# Fitting an antibody to an acidic, loop-rich site on an RlpA-like protein

How does an antibody grip a surface made mostly of loops, where acidic side chains lie alongside small hydrophobic patches and exposed amides? Charges need partners, nonpolar groups need a close fit, and polar groups need compensation for the water they shed. The target that poses this problem is an RlpA-like double-psi beta-barrel domain-containing protein from *Tieghemiomyces parasiticus*.

Target sequence: MTSILTPPIVAATKTVPAFRQEDHVMVGSCNIRCEPGSLWISLGSAEMQNPPNPNSNPKCGKLATVTFDGGPPLNLTITDTCDDCGHNGYAVAVSGAAAKALGPKFMALDRPDITYSINS

Starting antibody Fv: VH: QVQLQESGPGLVAPSQSLSITCTVSGFSLTSYLINWVRQPPGKGLEWLGMIISEGSTDYNSALKSRLSISKDNSKSQVFLKMNSLHTDDTARYYCARYASVNPDYWGQGTTLTVSS VL: DIVLTQSPASLSASVGETVTITCRASGNTYLRVAWYQQKQGKSPQLLVYYRKNLADGVPSRFSGSGSGTQYSLKINSLQPDDFGSYYCQHLFRSQNTFGGGTKLEIK

The two are predicted to dock like this:
Amino acid sequence: MTSILTPPIVAATKTVPAFRQEDHVMVGSCNIRCEPGSLWISLGSAEMQNPPNPNSNPKCGKLATVTFDGGPPLNLTITDTCDDCGHNGYAVAVSGAAAKALGPKFMALDRPDITYSINS
Amino acid sequence: QVQLQESGPGLVAPSQSLSITCTVSGFSLTSYLINWVRQPPGKGLEWLGMIISEGSTDYNSALKSRLSISKDNSKSQVFLKMNSLHTDDTARYYCARYASVNPDYWGQGTTLTVSS
Amino acid sequence: DIVLTQSPASLSASVGETVTITCRASGNTYLRVAWYQQKQGKSPQLLVYYRKNLADGVPSRFSGSGSGTQYSLKINSLQPDDFGSYYCQHLFRSQNTFGGGTKLEIK
């Protein structure tokens, strides 16, 4: 009798283009104030799937783990929605501070691919 | 059901201070942010500032030294205070509810006249 | 601070025509642009947010577009109820300033 092995449950990951935003004060769709130097991510509209009040999105304030080019993971706070970043609504934007933390190779590219997963 | 109602003094002398109250109903100030906007007679809209649900504020940089926005969540009230009034401050003052990037409800506005 | 320049300042058009109003920003607003309609004696009402999303109850003959520093509001097949003033607003850098407005009048 052969047993059926189920694969281990792995956090879903996506590889998507990432935009770098200017490091500035903002309040995004999550109604969370972001100061310059903070580490945040704006997820695409297809990932966010905002309710009628975007402030009430359960992803708001949670962490997304981002990697670039096989480098160390970086935790970014989900604070905003990139409603028209492209890639079928899955492209993202990262804060200027996050871009610097991803390193000089990331900073040298226009729209580099990153891999992210949302912490559960 | 969502409503915003501004109330203020109507007429104030120059150099005095102003307080306008925005009373809201049909939603909680802990879930939405409030913007203040004014419109001088016959002119366009001018953003004054905002208060977000957690209580922090941002102001129009040209007016920041004279403005203060605060709220009382339990009374469903947001307050706009302005010092050192000038006749150029004559305008209709509005409060508006924003769900961050989609402002969806405005009050009727209240007229402030600044004259001697 | 980002300055919004709206054009034209005024516009005359007939019912059934299509019009386009533009809003140019002095810097990138990252799609955080909204459009409002204000009829005489009334409060402003949201038409479009985040450059292209229609607010609830807004007819599909309104559309928003743009990116970077250039944004547009298009109104197809003008109706009598569409005449009034239109404003753009950016919601960037926590400085939610308005454009100067466009008055749309019946020809």

All structures and binding changes here come from a computational model's assessment of predicted interfaces, and none is measured. Antibody residues are labelled heavy or light and numbered sequentially along each chain, without a standard antibody scheme. Each variant is made from the template, the best design so far.

## Variant 1

What happens when heavy Tyr32→His is combined with heavy Ala99→Asn?

The variant ranks lower than the starting design. In CDR-H1, heavy Tyr32 rests against target Asn53, while heavy Ala99 in CDR-H3 only grazes target Asn53, Pro54 and Asn55. Histidine's smaller ring may pack less well, but the variant has no reliable structure, and neither mutation can be blamed individually.

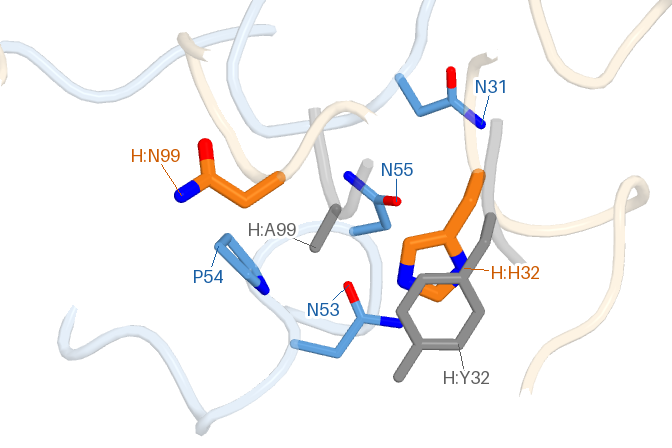
Heavy Tyr32→His and Ala99→Asn near target Asn53, Pro54 and Asn55, with old side chains in gray, new ones in orange and target residues in blue. The close-ups each come from a single predicted structure, whose polar contacts are dashed; the text follows the consensus of the predictions, so the two can differ.

## Variant 2

How does light Leu31→Asn fare in CDR-L1?

It brings a predicted loss. The leucine lies against target Asp84, and the asparagine cannot be placed with confidence. A polar amide might seem a natural neighbor for an acid, but here it apparently fails to make up for the leucine's packing.

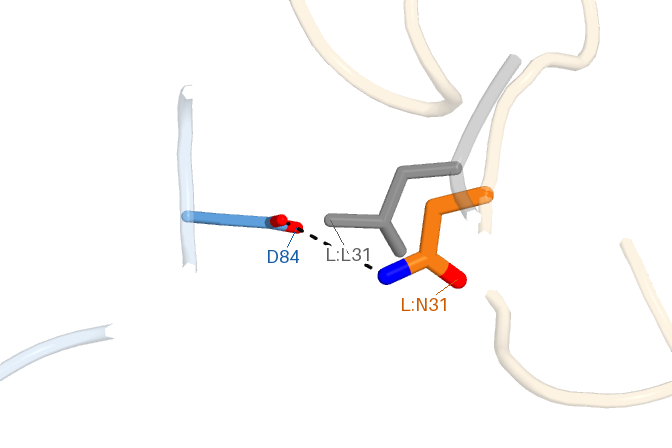
Light Leu31→Asn beside target Asp84.

## Variant 3

What follows from heavy Ser53→Lys together with light Arg93→Asn?

This variant is expected to be a weaker binder. Heavy Ser53 in CDR-H2 hydrogen-bonds to target Asn31. Light Arg93 in CDR-L3 forms a salt bridge with target Glu22 and leans on His24. The new contacts are uncertain, so the cost could come from replacing a compact hydrogen-bonding group, removing a charge pair, or both.

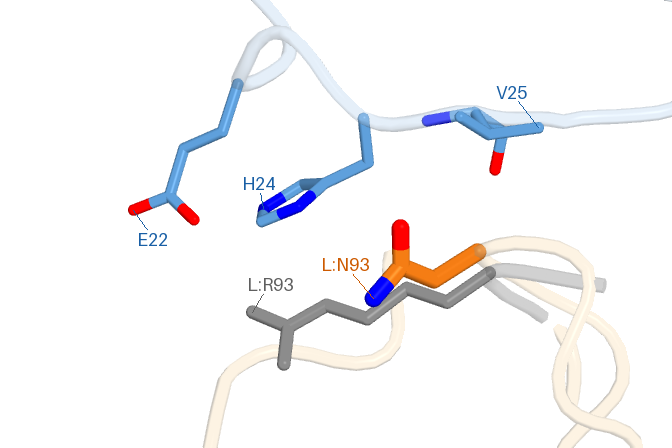
Light Arg93→Asn near target Glu22, His24 and Val25.

## Variant 4

How does heavy Ala99→Asn do when paired with light Ser94→Val?

The pair ranks higher and becomes the template. Where alanine made only glancing contact, heavy Asn99 packs against target Pro54 and makes a backbone hydrogen bond to Asn55. In CDR-L3, light Val94 keeps serine's packing against target Val25 and adds a hydrogen bond between their backbones. Heavy Tyr32 also gains a hydrogen bond to target Asn53.

Valine against valine is a sensible hydrophobic match, although the credit cannot be divided. Since heavy Asn99 is acceptable here, the histidine becomes the likelier problem in variant 1.

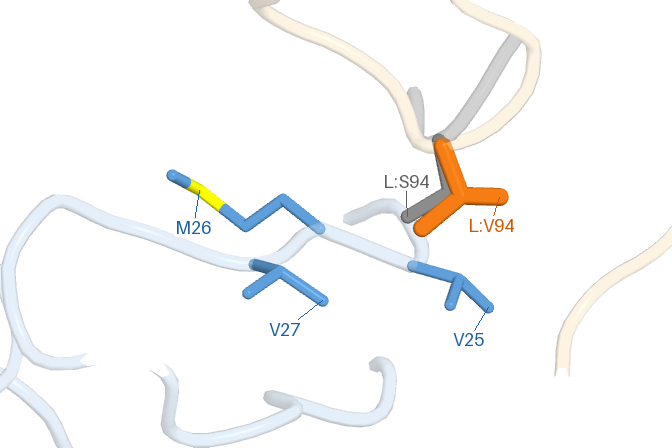
Light Ser94→Val beside target Val25, Met26 and Val27.

## Variant 5

What does light Leu91→Val do in CDR-L3?

The ranking is essentially unchanged, and the template stays. Neither residue holds a steady contact with the target, which may explain why shortening is tolerated. Elsewhere, heavy Tyr32 loses its hydrogen bond to target Asn53, and light Tyr50 loses its bond to the backbone of target Thr81, without evident cost.

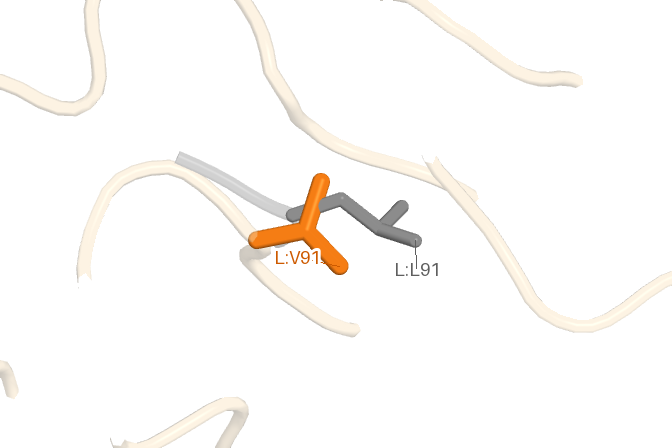
Light Leu91→Val, with no target residue close enough to be drawn.

## Variant 6

Where does a variant with heavy Ile52→Leu and heavy Asn102→Ala rank?

It ranks worse than the template. Heavy Ile52 in CDR-H2 sits against target Val27 and Arg33, whereas heavy Asn102 in CDR-H3 has no lasting target contact. No dependable pose emerges for the variant. Disturbed packing at the isoleucine is the more direct explanation, but an effect on the shape of CDR-H3 is also possible.

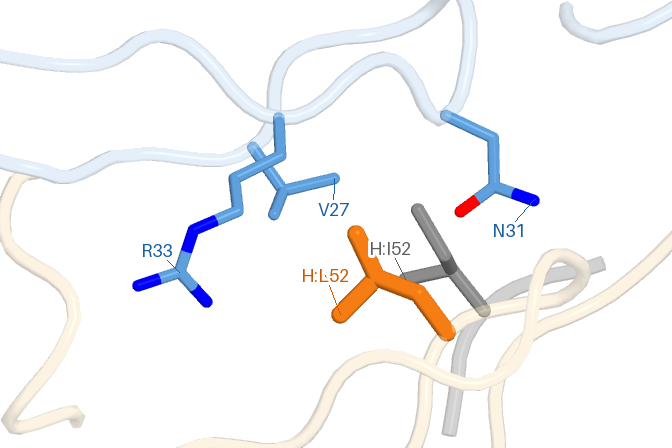
Heavy Ile52→Leu near target Val27, Asn31 and Arg33.

## Variant 7

What is the effect of heavy Ser53→Phe with light Arg32→Gly?

The result is a large predicted loss. In the template, heavy Ser53 hydrogen-bonds to target Asn31, and light Arg32 in CDR-L1 forms a salt bridge with target Asp80. The variant's arrangement is unresolved, but neither new side chain can do its predecessor's job: phenylalanine is bulky and has no hydroxyl, and glycine has no charge. Either mutation could account for much of the drop.

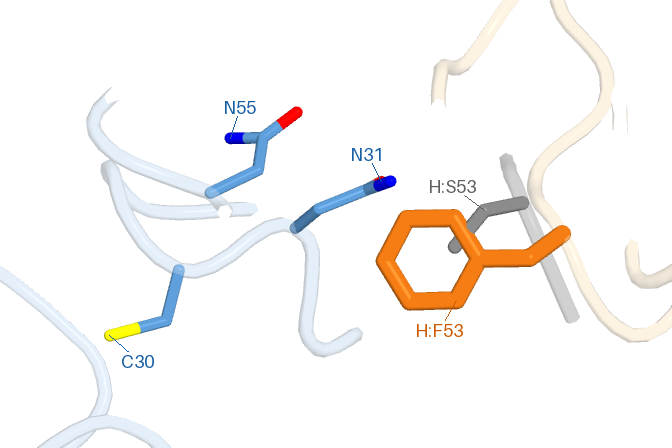
Heavy Ser53→Phe, laid onto the earlier design's pose, near target Cys30, Asn31 and Asn55.

## Variant 8

How does light Leu91→Phe compare with the template?

It ranks far lower. Contacts do not explain this, since the leucine has no steady target partner and the variant cannot be positioned reliably. Given that the smaller valine is tolerated, an aromatic ring may crowd its antibody neighbors and distort the binding loops.

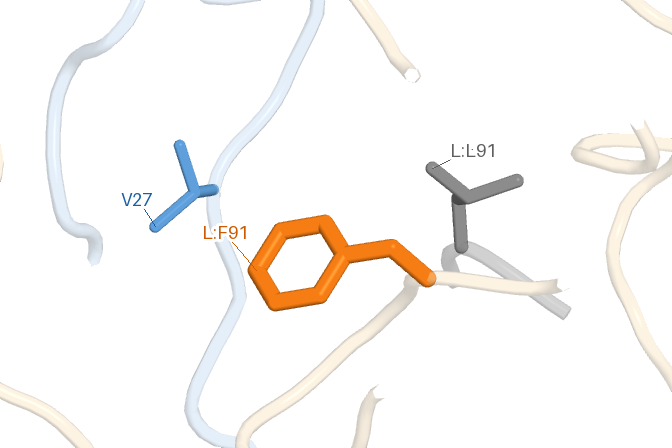
Light Leu91→Phe with target Val27.

## Variant 9

What does heavy Ile52→Leu do on its own?

A weaker binder is expected, so this mutation can cause a loss without its companion from variant 6. Isoleucine and leucine are isomers that branch at different carbons. Although the leucine's contacts are uncertain, the result suggests that packing against target Val27 and Arg33 depends on shape as well as hydrophobicity.

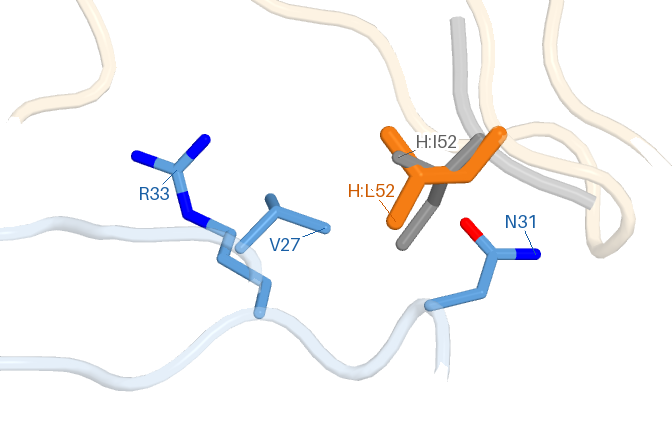
Heavy Ile52→Leu beside target Val27, Asn31 and Arg33.

## Variant 10

What comes of light Asn53→Lys together with light Phe92→Trp?

They give a predicted gain, and both enter the template. In CDR-L2, light Lys53 turns a hydrogen bond with target Asp83 into a salt bridge. In CDR-L3, where phenylalanine packed against target His24, the broader ring of light Trp92 also reaches Gln21 and Met26.

Better charge matching and wider packing may both contribute. The hydrogen bonds that disappeared in variant 5 are lost here too, again suggesting that they are dispensable.

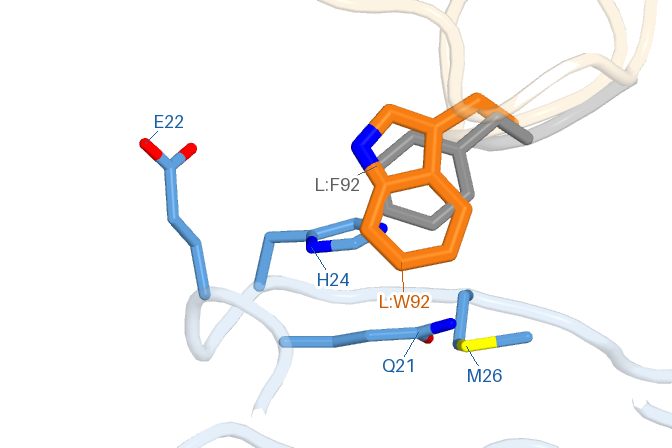
Light Phe92→Trp among target Gln21, Glu22, His24 and Met26.

## Variant 11

How does the template respond to heavy Met50→Leu and light Lys53→Thr?

The variant ranks lower. Heavy Met50 in CDR-H2 touches target Val27, but leucine does not keep that contact. Threonine likewise gives up light Lys53's salt bridge to target Asp83 and finds no steady replacement. Both new side chains are shorter, so reach may matter alongside charge, though their effects are not separated.

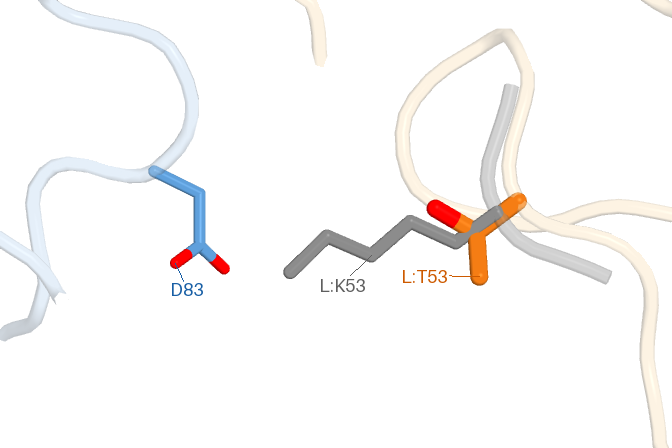
Light Lys53→Thr near target Asp83.

## Variant 12

What happens with heavy Ser100→Gly in CDR-H3?

This variant is expected to be a stronger binder and becomes the template. The serine hydrogen-bonds to target Asn55 and the backbones of Gly28 and Asn31, and it packs against Ser29. Glycine merely brushes target Gly28, Ser29 and Asn55. Elsewhere, light Tyr30 gains packing against target Glu22 and a hydrogen bond to its backbone.

The local contacts alone do not explain the gain. Glycine may relieve crowding or allow a backbone shape that seats the rest of the antibody better.

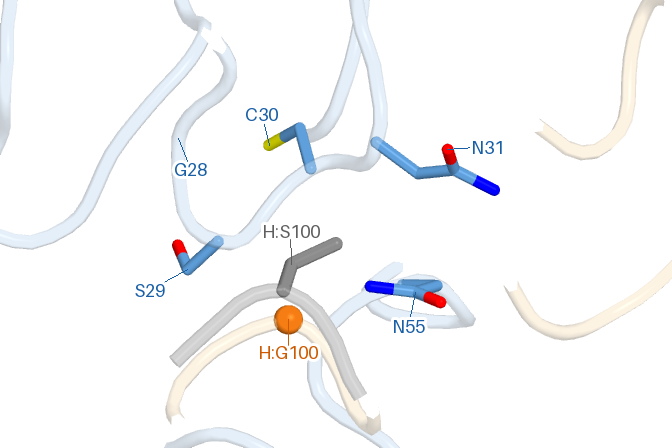
Heavy Ser100→Gly near target Gly28, Ser29, Asn31 and Asn55.

## Variant 13

Where do heavy Asp58→Ala and light Leu31→Arg leave the design?

It ranks about level with the template, and the pair is not adopted. Heavy Asp58 in CDR-H2 packs against target Arg33 and forms a salt bridge with it, whereas alanine hardly reaches it. Light Arg31 exchanges leucine's packing against target Asp84 for faint contact with Phe19, Asp83, Asp84 and Cys85.

Meanwhile, heavy Thr57 gains a backbone hydrogen bond to target Arg33, and light Tyr30 loses its packing against target Glu22. Gains and losses may be cancelling.

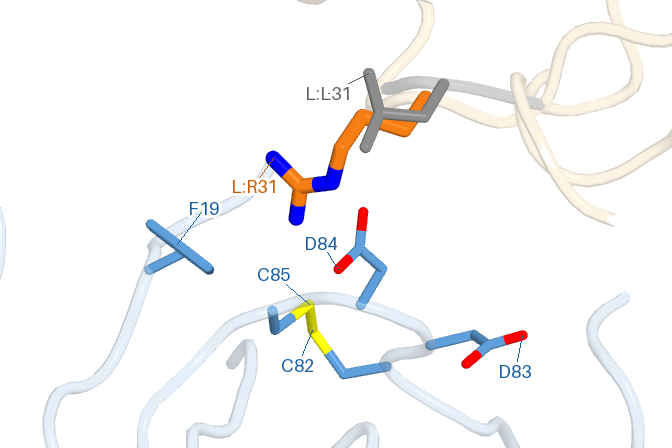
Light Leu31→Arg near target Phe19, Asp83, Asp84 and Cys85.

## Variant 14

What if light Leu31→Arg is paired with heavy Leu33→Met?

The combination ranks better, and both mutations carry forward. In CDR-H1, heavy Met33 keeps leucine's contact with target Asn31 and extends to Val27, a plausible benefit of its flexible, unbranched chain. Heavy Ser53 adds a backbone hydrogen bond to target Asn31.

Light Arg31 hydrogen-bonds to the backbone of target Asp84 in place of leucine's packing, but it also approaches the like charge of target Arg111. The arginine is never tested alone, so its share of the gain is unknown.

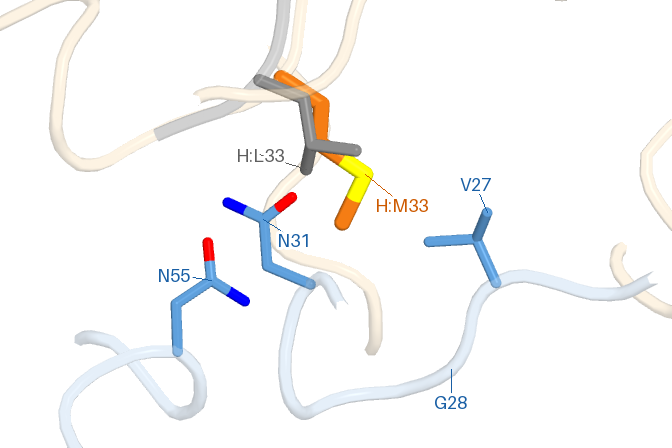
Heavy Leu33→Met near target Val27, Gly28, Asn31 and Asn55.

## Variant 15

How does light Arg32→Lys affect the ranking?

It ranks higher and becomes the template. Lysine keeps the salt bridge with target Asp80 but drops arginine's hydrogen bond to the backbone of Thr81. Light Trp92 also loses its packing against target Gln21 and Met26. These contacts do not account for the improvement; perhaps the slimmer charged group fits beside the acid with less strain.

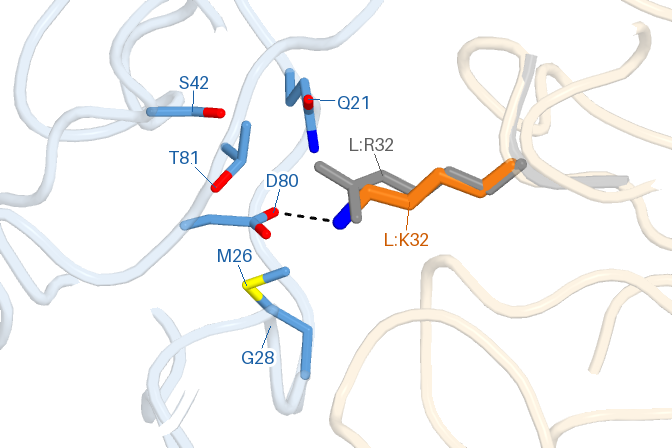
Light Arg32→Lys near target Gln21, Met26, Asp80 and Thr81.

## Variant 16

What does heavy Ser31→Asp do in CDR-H1?

Predicted binding stays much the same, and the template keeps serine. Both residues hydrogen-bond to target Asn53 through the backbone, which probably explains why the side chain can change with little effect.

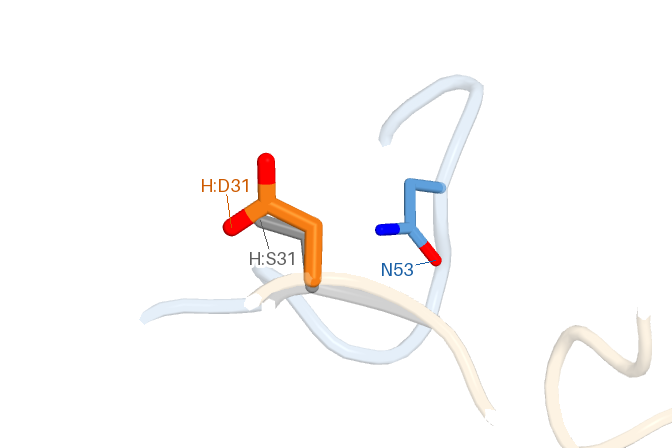
Heavy Ser31→Asp beside target Asn53.

## Variant 17

How does heavy Tyr32→Ala fare?

It gives a predicted loss and is not kept. The tyrosine ring lies against target Asn53, whereas alanine only skims Asn31 and Asn55. Heavy Asn99 also loses its backbone hydrogen bond to target Asn55.

Light Tyr50 gains a hydrogen bond to the backbone of target Asp83, and light Trp92 recovers its packing against target Gln21 and Met26, but these apparently do not compensate. In keeping with variant 1, the tyrosine seems to support this part of the interface.

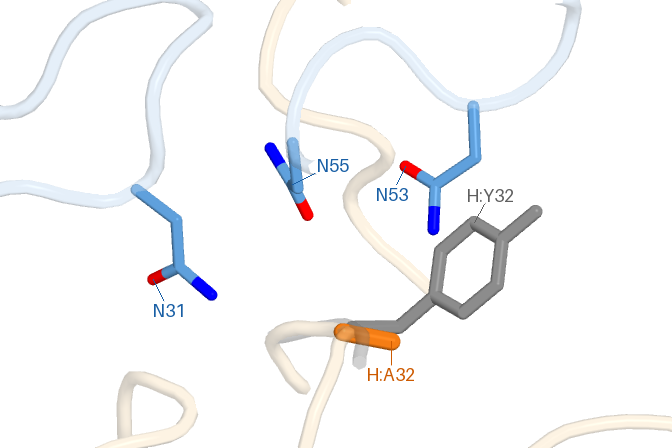
Heavy Tyr32→Ala near target Asn31, Asn53 and Asn55.

## The resulting design

Variant 15 is the best overall and ranks far higher than the start, with a confidently predicted interface. Its heavy chain carries Leu33→Met, Ala99→Asn and Ser100→Gly. Its light chain carries Leu31→Arg, Arg32→Lys, Asn53→Lys, Phe92→Trp and Ser94→Val.

Final sequence: VH: QVQLQESGPGLVAPSQSLSITCTVSGFSLTSYMINWVRQPPGKGLEWLGMIISEGSTDYNSALKSRLSISKDNSKSQVFLKMNSLHTDDTARYYCARYNGVNPDYWGQGTTLTVSS VL: DIVLTQSPASLSASVGETVTITCRASGNTYRKVAWYQQKQGKSPQLLVYYRKKLADGVPSRFSGSGSGTQYSLKINSLQPDDFGSYYCQHLWRVQNTFGGGTKLEIK

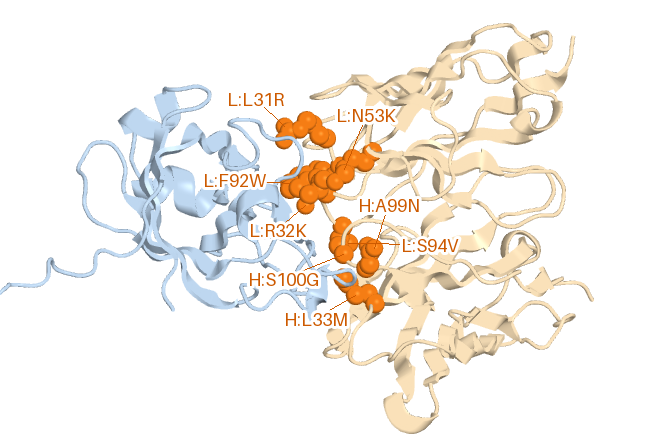
The whole final complex, with the target in pale blue, the antibody in pale orange and side chains that differ from the start as orange spheres.

## What this target wants from a binder

The predictions favor positive charge facing the target's acids: light Lys32 at Asp80, light Lys53 at Asp83, and light Arg51 and Lys52 at Asp84, although the last two are never varied. The case for light Arg31 is less clear, as it has no steady contact in the final complex.

They also favor well-shaped nonpolar side chains along the target loop from Glu22 to Val27. Light Trp92 covers target Glu22 and His24, light Val94 pairs with target Val25, and heavy Met33, Met50 and Ile52 gather around target Val27.

At the target's asparagine-rich edge, the favored arrangement has heavy Tyr32 against Asn53 and a small, polar heavy Ser53 at Asn31. Heavy Asn99 and Gly100 make backbone hydrogen bonds to target Asn55 and Ser29, respectively.

Single mutations argue against phenylalanine at light 91, asparagine at light 31, leucine at heavy 52 and alanine at heavy 32. With less certainty, paired mutations argue against large side chains at heavy 53, shortening heavy Met50, and removing the positive charge at light 32, 53 or 93.